# Mutating a minibinder against an Actinomycetales protein

The target is an unannotated protein from an Actinomycetales bacterium, possibly a single domain of it.

Target sequence: MAKAYEISVWKPHVGKRADFMKNWDEIAKIFKEIGVSDIKILEGVAGKDVGHIVIIQTFKNLTDNGKINDAIGENAKVKAWMKKHAKDDFATMISHDLYADA

Starting binder sequence: MKEKRKRIEEKLMRAMAESNEGGMGGGPLKFIEELSDEELEEIERAVIDPSTSLEELGELIRRLYKKNLGREPSDADVRFLQRAFIKVFLEENQ

The two are predicted to dock like this:
Amino acid sequence: MAKAYEISVWKPHVGKRADFMKNWDEIAKIFKEIGVSDIKILEGVAGKDVGHIVIIQTFKNLTDNGKINDAIGENAKVKAWMKKHAKDDFATMISHDLYADA
Amino acid sequence: MKEKRKRIEEKLMRAMAESNEGGMGGGPLKFIEELSDEELEEIERAVIDPSTSLEELGELIRRLYKKNLGREPSDADVRFLQRAFIKVFLEENQ
């Protein structure tokens, strides 16, 4: 089956890039424990996303993406992380899209 | 009143987590936390009213978001919040 990729693009707020990155380092570890195959956190170097943060989550296929996202919704560590960080407002999500290998 | 608010917040957090990214370092989770009970009820009424268009719900969300967080949401934030509110409030009102 074709791999699936969940891709989001973020614009960090002024002075909040490091805080945003630290939050994502933390939640990425939890997501990987749940079963996300890989997570890459990229900085836009050229083009429309210069200065933006791009997060690419890789899944075994679209079925696995759905299964893992359901598990994330039920996960106690994710819930605790969200409660701990509920007042954080470090970046604006520009886009969030799901892809699969052609 | 307070029990309903807490239940709705828990369901919204779960819906946001299932969407994988909408509250992970951005403003939507803070927005949920800062909404007054009256504002949350206003959103609920809009969702359950079959005459409310997606566009109208989006404009309500943008207005309340700016009021509570002091900045505009992105189009992606609005789409994410629309999905979460629709899911939770339709489920809550079955």

All structures and effects described here come from a predictive model rather than from measurement, and real binding may differ.

## Round 1: E10->A, A17->E, M24->R and L29->N

Four binder residues change together. E10 forms salt bridges with target K79 and K83, A17 rests on target I72 and M82, and L29 on target M82 and A86. Loop residue M24 nestles among target W24, F31, W81 and M82.

The variant is predicted to bind much more weakly, so the starting design remains the reference. No reliable bound arrangement emerges. Placing charges against hydrophobic surfaces is a plausible cause, although no single mutation can be blamed.

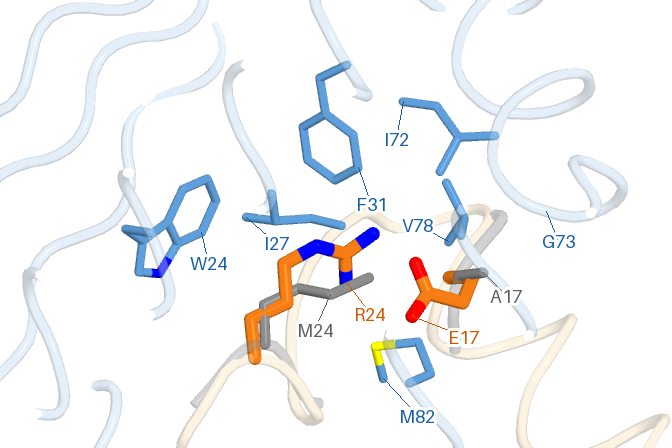
M24->R and A17->E near target W24, F31, I72 and M82, with old side chains in gray, new ones in orange and target residues in blue. These views use one predicted model apiece and draw its polar contacts as dashes; the text counts only contacts that most of the models share.

## Round 2: E21->R

This mutation reverses the charge of a binder loop residue that hydrogen-bonds to target S8 and Q57 and lies against W24 and H96.

Predicted affinity is essentially unchanged, and the reference stays. Arginine keeps only the H96 contact, while binder E34 gains a salt bridge to target K87. The glutamate's hydrogen bonds may therefore offer little net benefit.

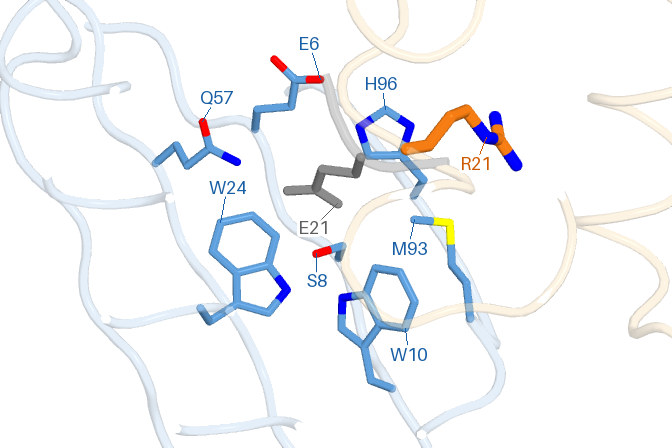
E21->R beside target S8, W24, Q57 and H96.

## Round 3: L69->K

L69, in the binder's fourth helix, only grazes target D89. Lysine puts a positive charge beside that acid.

The change is expected to reduce affinity sharply and is discarded. K69 does form a salt bridge with D89, but binder E10 loses its bridges to target K79 and K83, and binder A17 leaves target M82. A local gain apparently comes at the expense of the fit elsewhere.

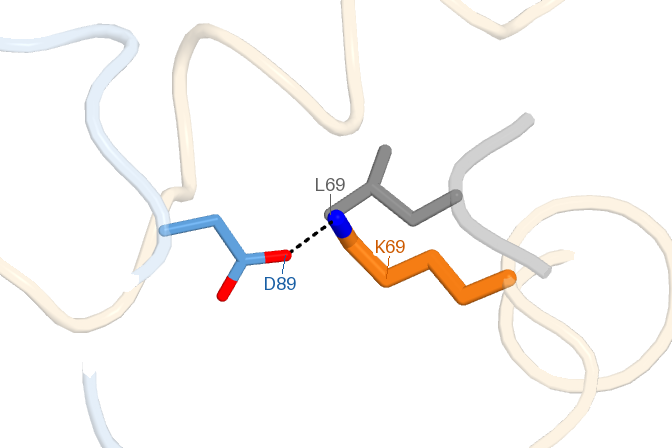
L69->K beside target D89.

## Round 4: S74->I

Isoleucine replaces a binder loop serine that hydrogen-bonds to the backbone of target M93.

Weaker binding is predicted, so serine stays. I74 lies against target T92 and M93 but has no hydroxyl to make the bond. Binder M24 also loses its contact with target F31 and its backbone hydrogen bond to target W24. The added nonpolar contact probably cannot repay these losses.

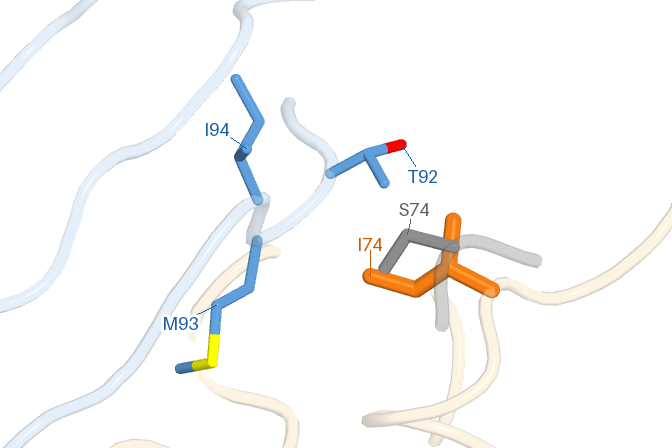
S74->I with target T92, M93 and I94.

## Round 5: L29->Y

In the binder's second helix, L29 sits against target M82 and A86. Here it becomes a larger, aromatic tyrosine.

This design is predicted to bind more weakly and is set aside. Y29 retains M82 but loses A86, and the salt bridges of binder E10 disappear. The rigid ring may fit this patch less well, displacing the neighboring helix.

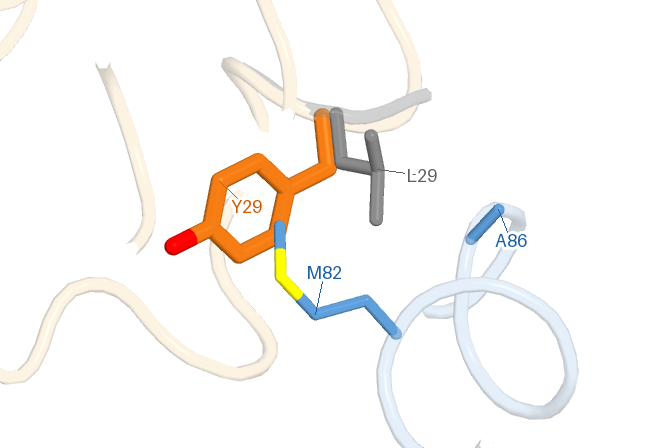
L29->Y against target M82 and A86.

## Round 6: E21->A

Binder E21, which contacts target S8, W24, Q57 and H96, is now trimmed to alanine.

The mutation is expected to enhance affinity, and the variant becomes the reference. A21 touches H96 and makes none of the former hydrogen bonds. Since arginine brought no gain, a small, neutral residue seems to suit this site, perhaps because it avoids the cost of stripping water from a charge of either sign.

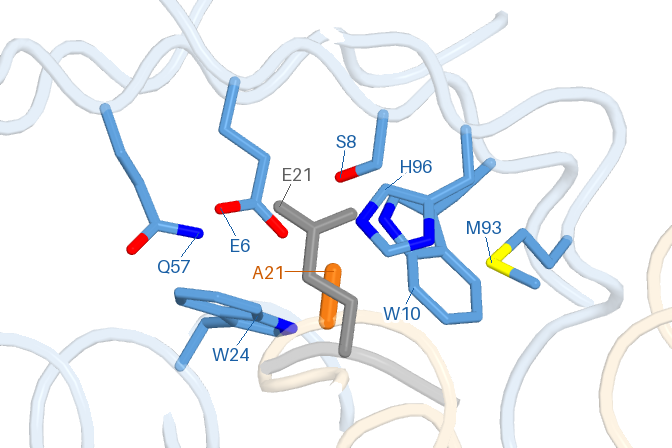
E21->A near target S8, W24, Q57 and H96.

## Round 7: D77->E

D77, in the binder's fifth helix, scarcely reaches target T92 and M93. Glutamate keeps the charge and adds a methylene group.

The result is predicted to bind more tightly, so E77 joins A21 in the reference. It rests on T92 and hydrogen-bonds to the M93 backbone. The extra length probably brings the carboxylate within bonding distance of the target strand.

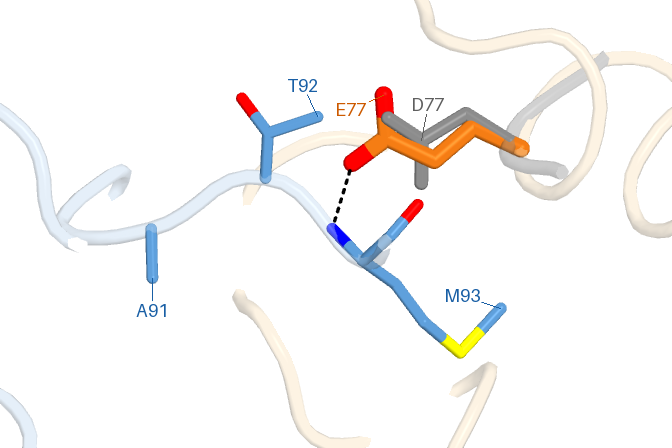
D77->E alongside target A91, T92 and M93.

## Round 8: N20->S, M24->I, G25->Q and K30->G

In the binder loop, N20 hydrogen-bonds to target Q57 and N69, M24 occupies the pocket of target W24, I27, F31, W81 and M82, and G25 skims target W10, F90 and A91. Binder K30 touches target K87 and bonds to A86, backbone to backbone.

Together the mutations are expected to reduce affinity, and none is kept. S20 bonds to target E6 and H96, Q25 reaches the target's aromatic residues, and G30 preserves the backbone bond. I24, however, loses both tryptophans. Its shorter, branched shape may be responsible, but this round cannot separate the effects.

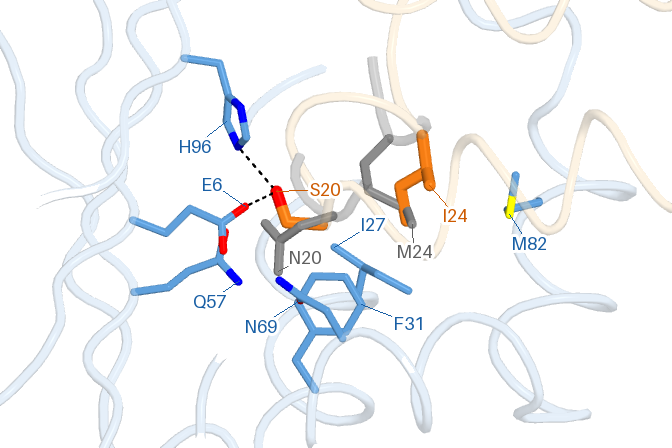
M24->I and N20->S among target E6, I27, F31, Q57, N69 and M82.

## Round 9: A17->G, M24->Y, L29->Q and E77->A

Binder A17, M24 and L29 all cover the hydrophobic surface around target M82, while binder E77 bonds to the backbone of target M93.

The combination is predicted to bind far more weakly, and the reference stands. No dependable complex is available to inspect. Tyrosine could crowd the pocket, while the other mutations remove nonpolar surface or a hydrogen-bonding group.

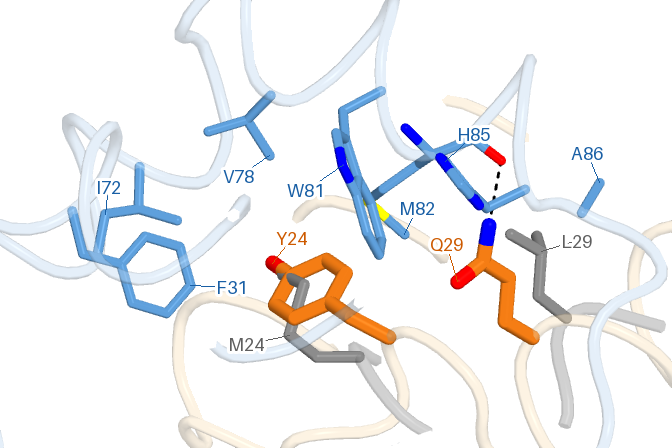
M24->Y and L29->Q near target F31, W81, M82 and A86.

## Round 10: E77->L

Binder E77, which lies on target T92 and bonds to the M93 backbone, is exchanged for nonpolar leucine.

A large reduction in affinity is expected, so glutamate is retained. L77 only brushes M93, and binder R71 loses its hydrogen bond to T92. Taken with the aspartate result, this suggests that the position needs both reach and a hydrogen-bond acceptor.

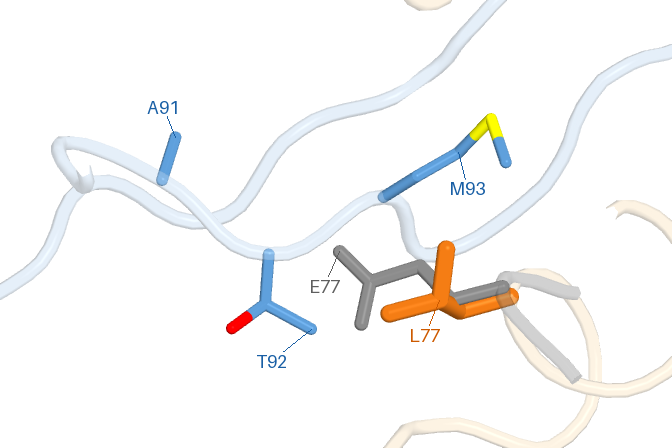
E77->L alongside target A91, T92 and M93.

## Round 11: E10->Q

E10, in the binder's first helix, pairs with target K79 and K83. Glutamine has a similar shape but no charge.

The variant is predicted to bind more weakly and is dropped. Q10 makes no lasting contact with the target, although binder S19 and G25 gain backbone hydrogen bonds. Charge attraction appears to help hold the helix in this reference.

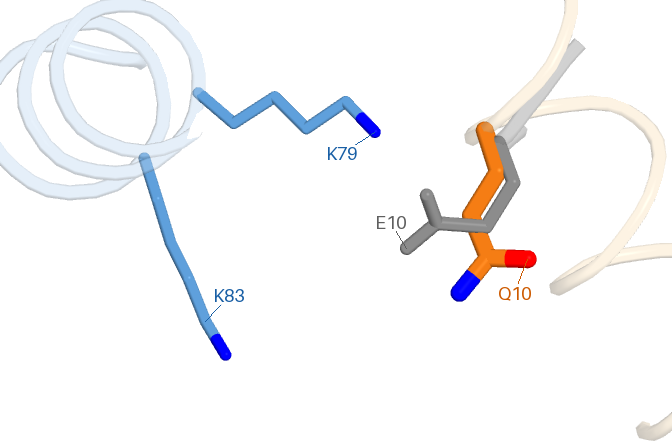
E10->Q facing target K79 and K83.

## Round 12: G25->Y

Binder G25, in faint contact with target W10, F90 and A91, acquires a bulky tyrosine side chain.

This is expected to reduce affinity, and glycine stays. Y25 meets target W81, while binder A17 parts from target M82. Glycine allows backbone shapes that other residues disfavor, so the loop may pay more in strain than the ring earns in contact.

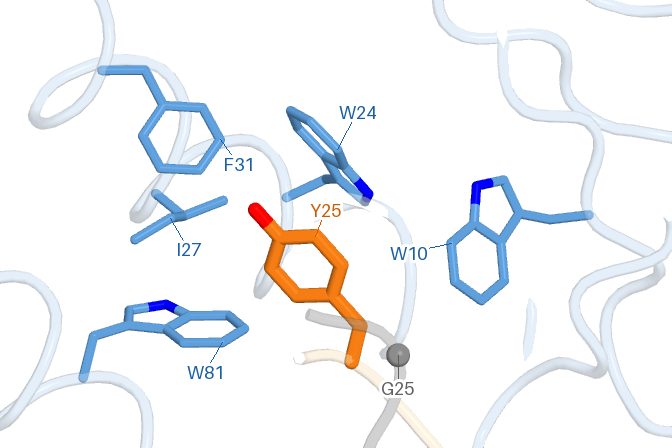
G25->Y among target W10, W24, F31 and W81.

## Round 13: E10->Y

Tyrosine now replaces binder E10, the salt-bridge partner of target K79 and K83.

Predicted binding weakens, leaving the reference as it is. Y10 leans on K79 and hydrogen-bonds to it, but does not engage K83. As with glutamine, a neutral side chain seems an incomplete substitute for the acid in this setting.

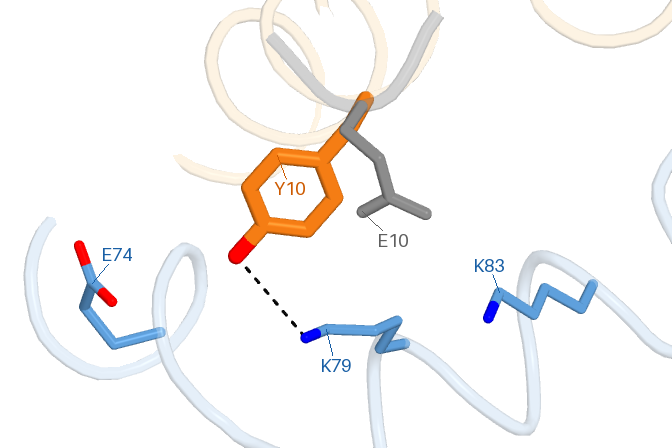
E10->Y with target E74, K79 and K83.

## Round 14: N20->S, P28->Q, E33->L and E41->L

Binder N20 touches target E6 and hydrogen-bonds to Q57 and N69, and binder E33 rests on target A86. P28 and E41, in the binder's second and third helices, have no persistent target contacts.

This variant is predicted to bind more tightly, and all four mutations enter the reference. S20 bonds to target E6 and lies against F31. Q28 and L33 merely graze target M93 and A86, respectively, and L41 stays out of contact. Serine makes the clearest new interactions, but it was also in the unsuccessful set of round 8, and the gain cannot be assigned to it.

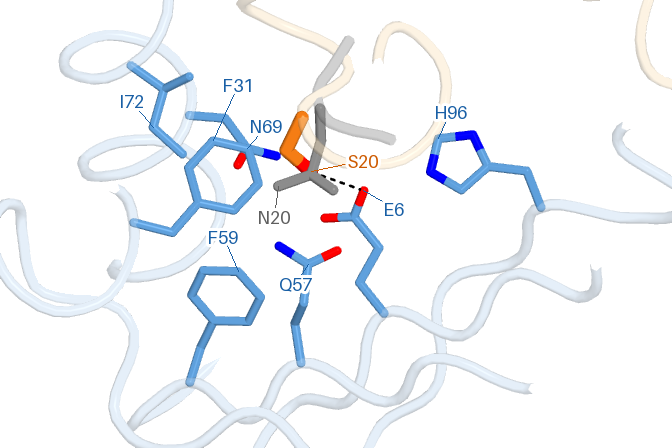
N20->S near target E6, F31, Q57 and N69.

## Round 15: S19->M, G25->N, G26->K and L33->Q

Binder S19 makes a backbone hydrogen bond with target H96. The loop glycines G25 and G26 lightly touch the target around W10 and A91, as binder L33 does at A86.

The set is expected to reduce affinity and is not adopted. N25 contacts target W10 and M93, K26 meets target H85 and D88, and Q33 settles on A86. However, M19 loses the H96 bond, and binder S20 and A21 leave target F31 and W24. Replacing both glycines may distort the loop, though their effect is not isolated.

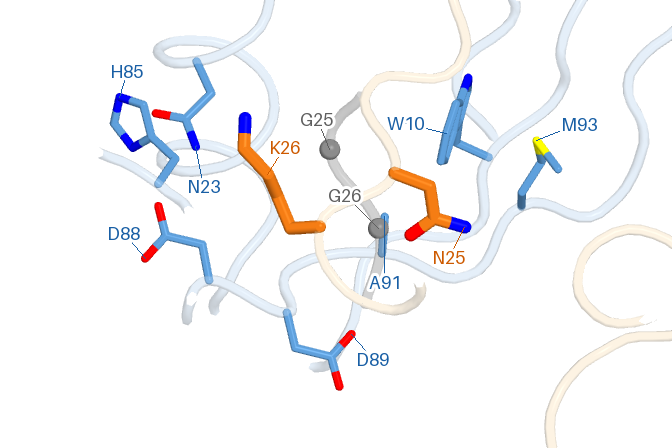
G26->K and G25->N near target W10, H85, D88 and M93.

## Round 16: L29->M, L69->Y, A76->V and E77->S

Binder L29 covers target M82 and A86, and binder L69 skims target D89. In the fifth helix, A76 sits on target M93 and S95, while E77 bonds to the M93 backbone.

Much weaker binding is predicted, so the reference holds. V76 keeps its partners, but M29 loses M82, Y69 has no stable contact, and S77 hardly reaches M93. The missing backbone bond is a likely contributor, given round 10, although the other mutations may share the blame.

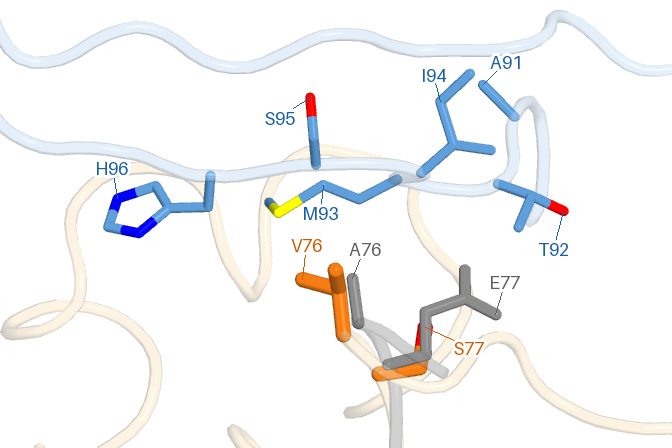
A76->V and E77->S along target T92, M93 and S95.

## Round 17: E10->Q

The mutation of round 11 is repeated in the current reference, where binder E10 pairs with target K79 but no longer with K83.

This time affinity is expected to stay about the same, and E10 is kept. Q10 again lacks a lasting contact, but binder E18 is no longer close to the like-charged target E74. There may be less attraction to lose here, with some repulsion relieved in exchange.

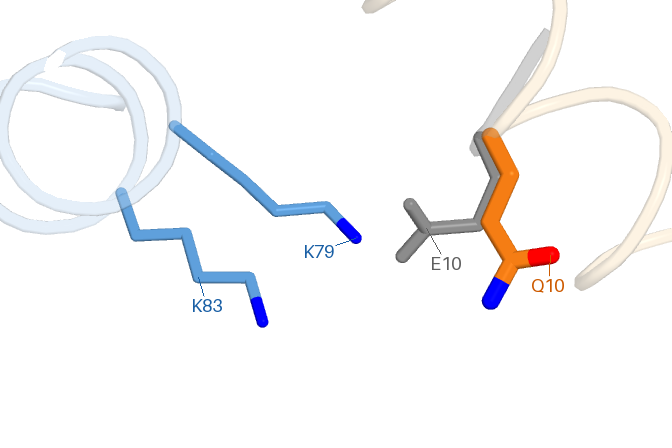
E10->Q beside target K79 and K83.

## The final design

The best design is the reference from round 14, carrying N20->S, E21->A, P28->Q, E33->L, E41->L and D77->E. It is predicted to bind much more tightly than the starting design, through a confidently modelled interface.

Final binder sequence: MKEKRKRIEEKLMRAMAESSAGGMGGGQLKFILELSDEELLEIERAVIDPSTSLEELGELIRRLYKKNLGREPSDAEVRFLQRAFIKVFLEENQ

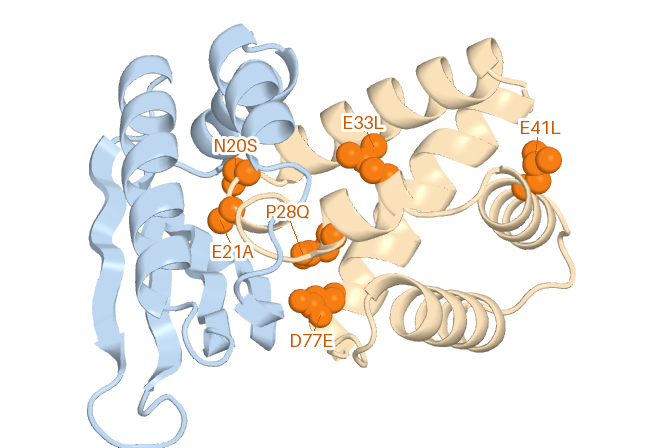
The final complex, with the target in pale blue, the binder in pale orange and side chains that differ from the start as orange spheres.

## What the target wants from a binder

The predictions favor a hydrophobic center. Binder M24 fills the pocket of target W24, I27, F31, W81 and M82, supported by binder M13, A17 and L29. A long, flexible, nonpolar side chain appears to suit position 24, although it was only changed in combinations. Around it, small residues are favored: alanine at 21, glycine at 25 and, less certainly, serine at 20 and glycine at 26.

Along the target strand, the predictions favor hydrogen bonds to the M93 backbone from serine at binder position 74 and glutamate at 77. Binder R71 adds a salt bridge to target D89, and binder K30 a backbone bond to target A86. An acid at position 10 complements target K79 and K83, though its predicted value depends on the rest of the design.

The changes to avoid, by these predictions, are nonpolar replacements at binder positions 74 and 77, tyrosine at 25 or 29, lysine at 69 and, probably, charges in the hydrophobic center. A new contact is best judged together with whatever it displaces elsewhere in the interface.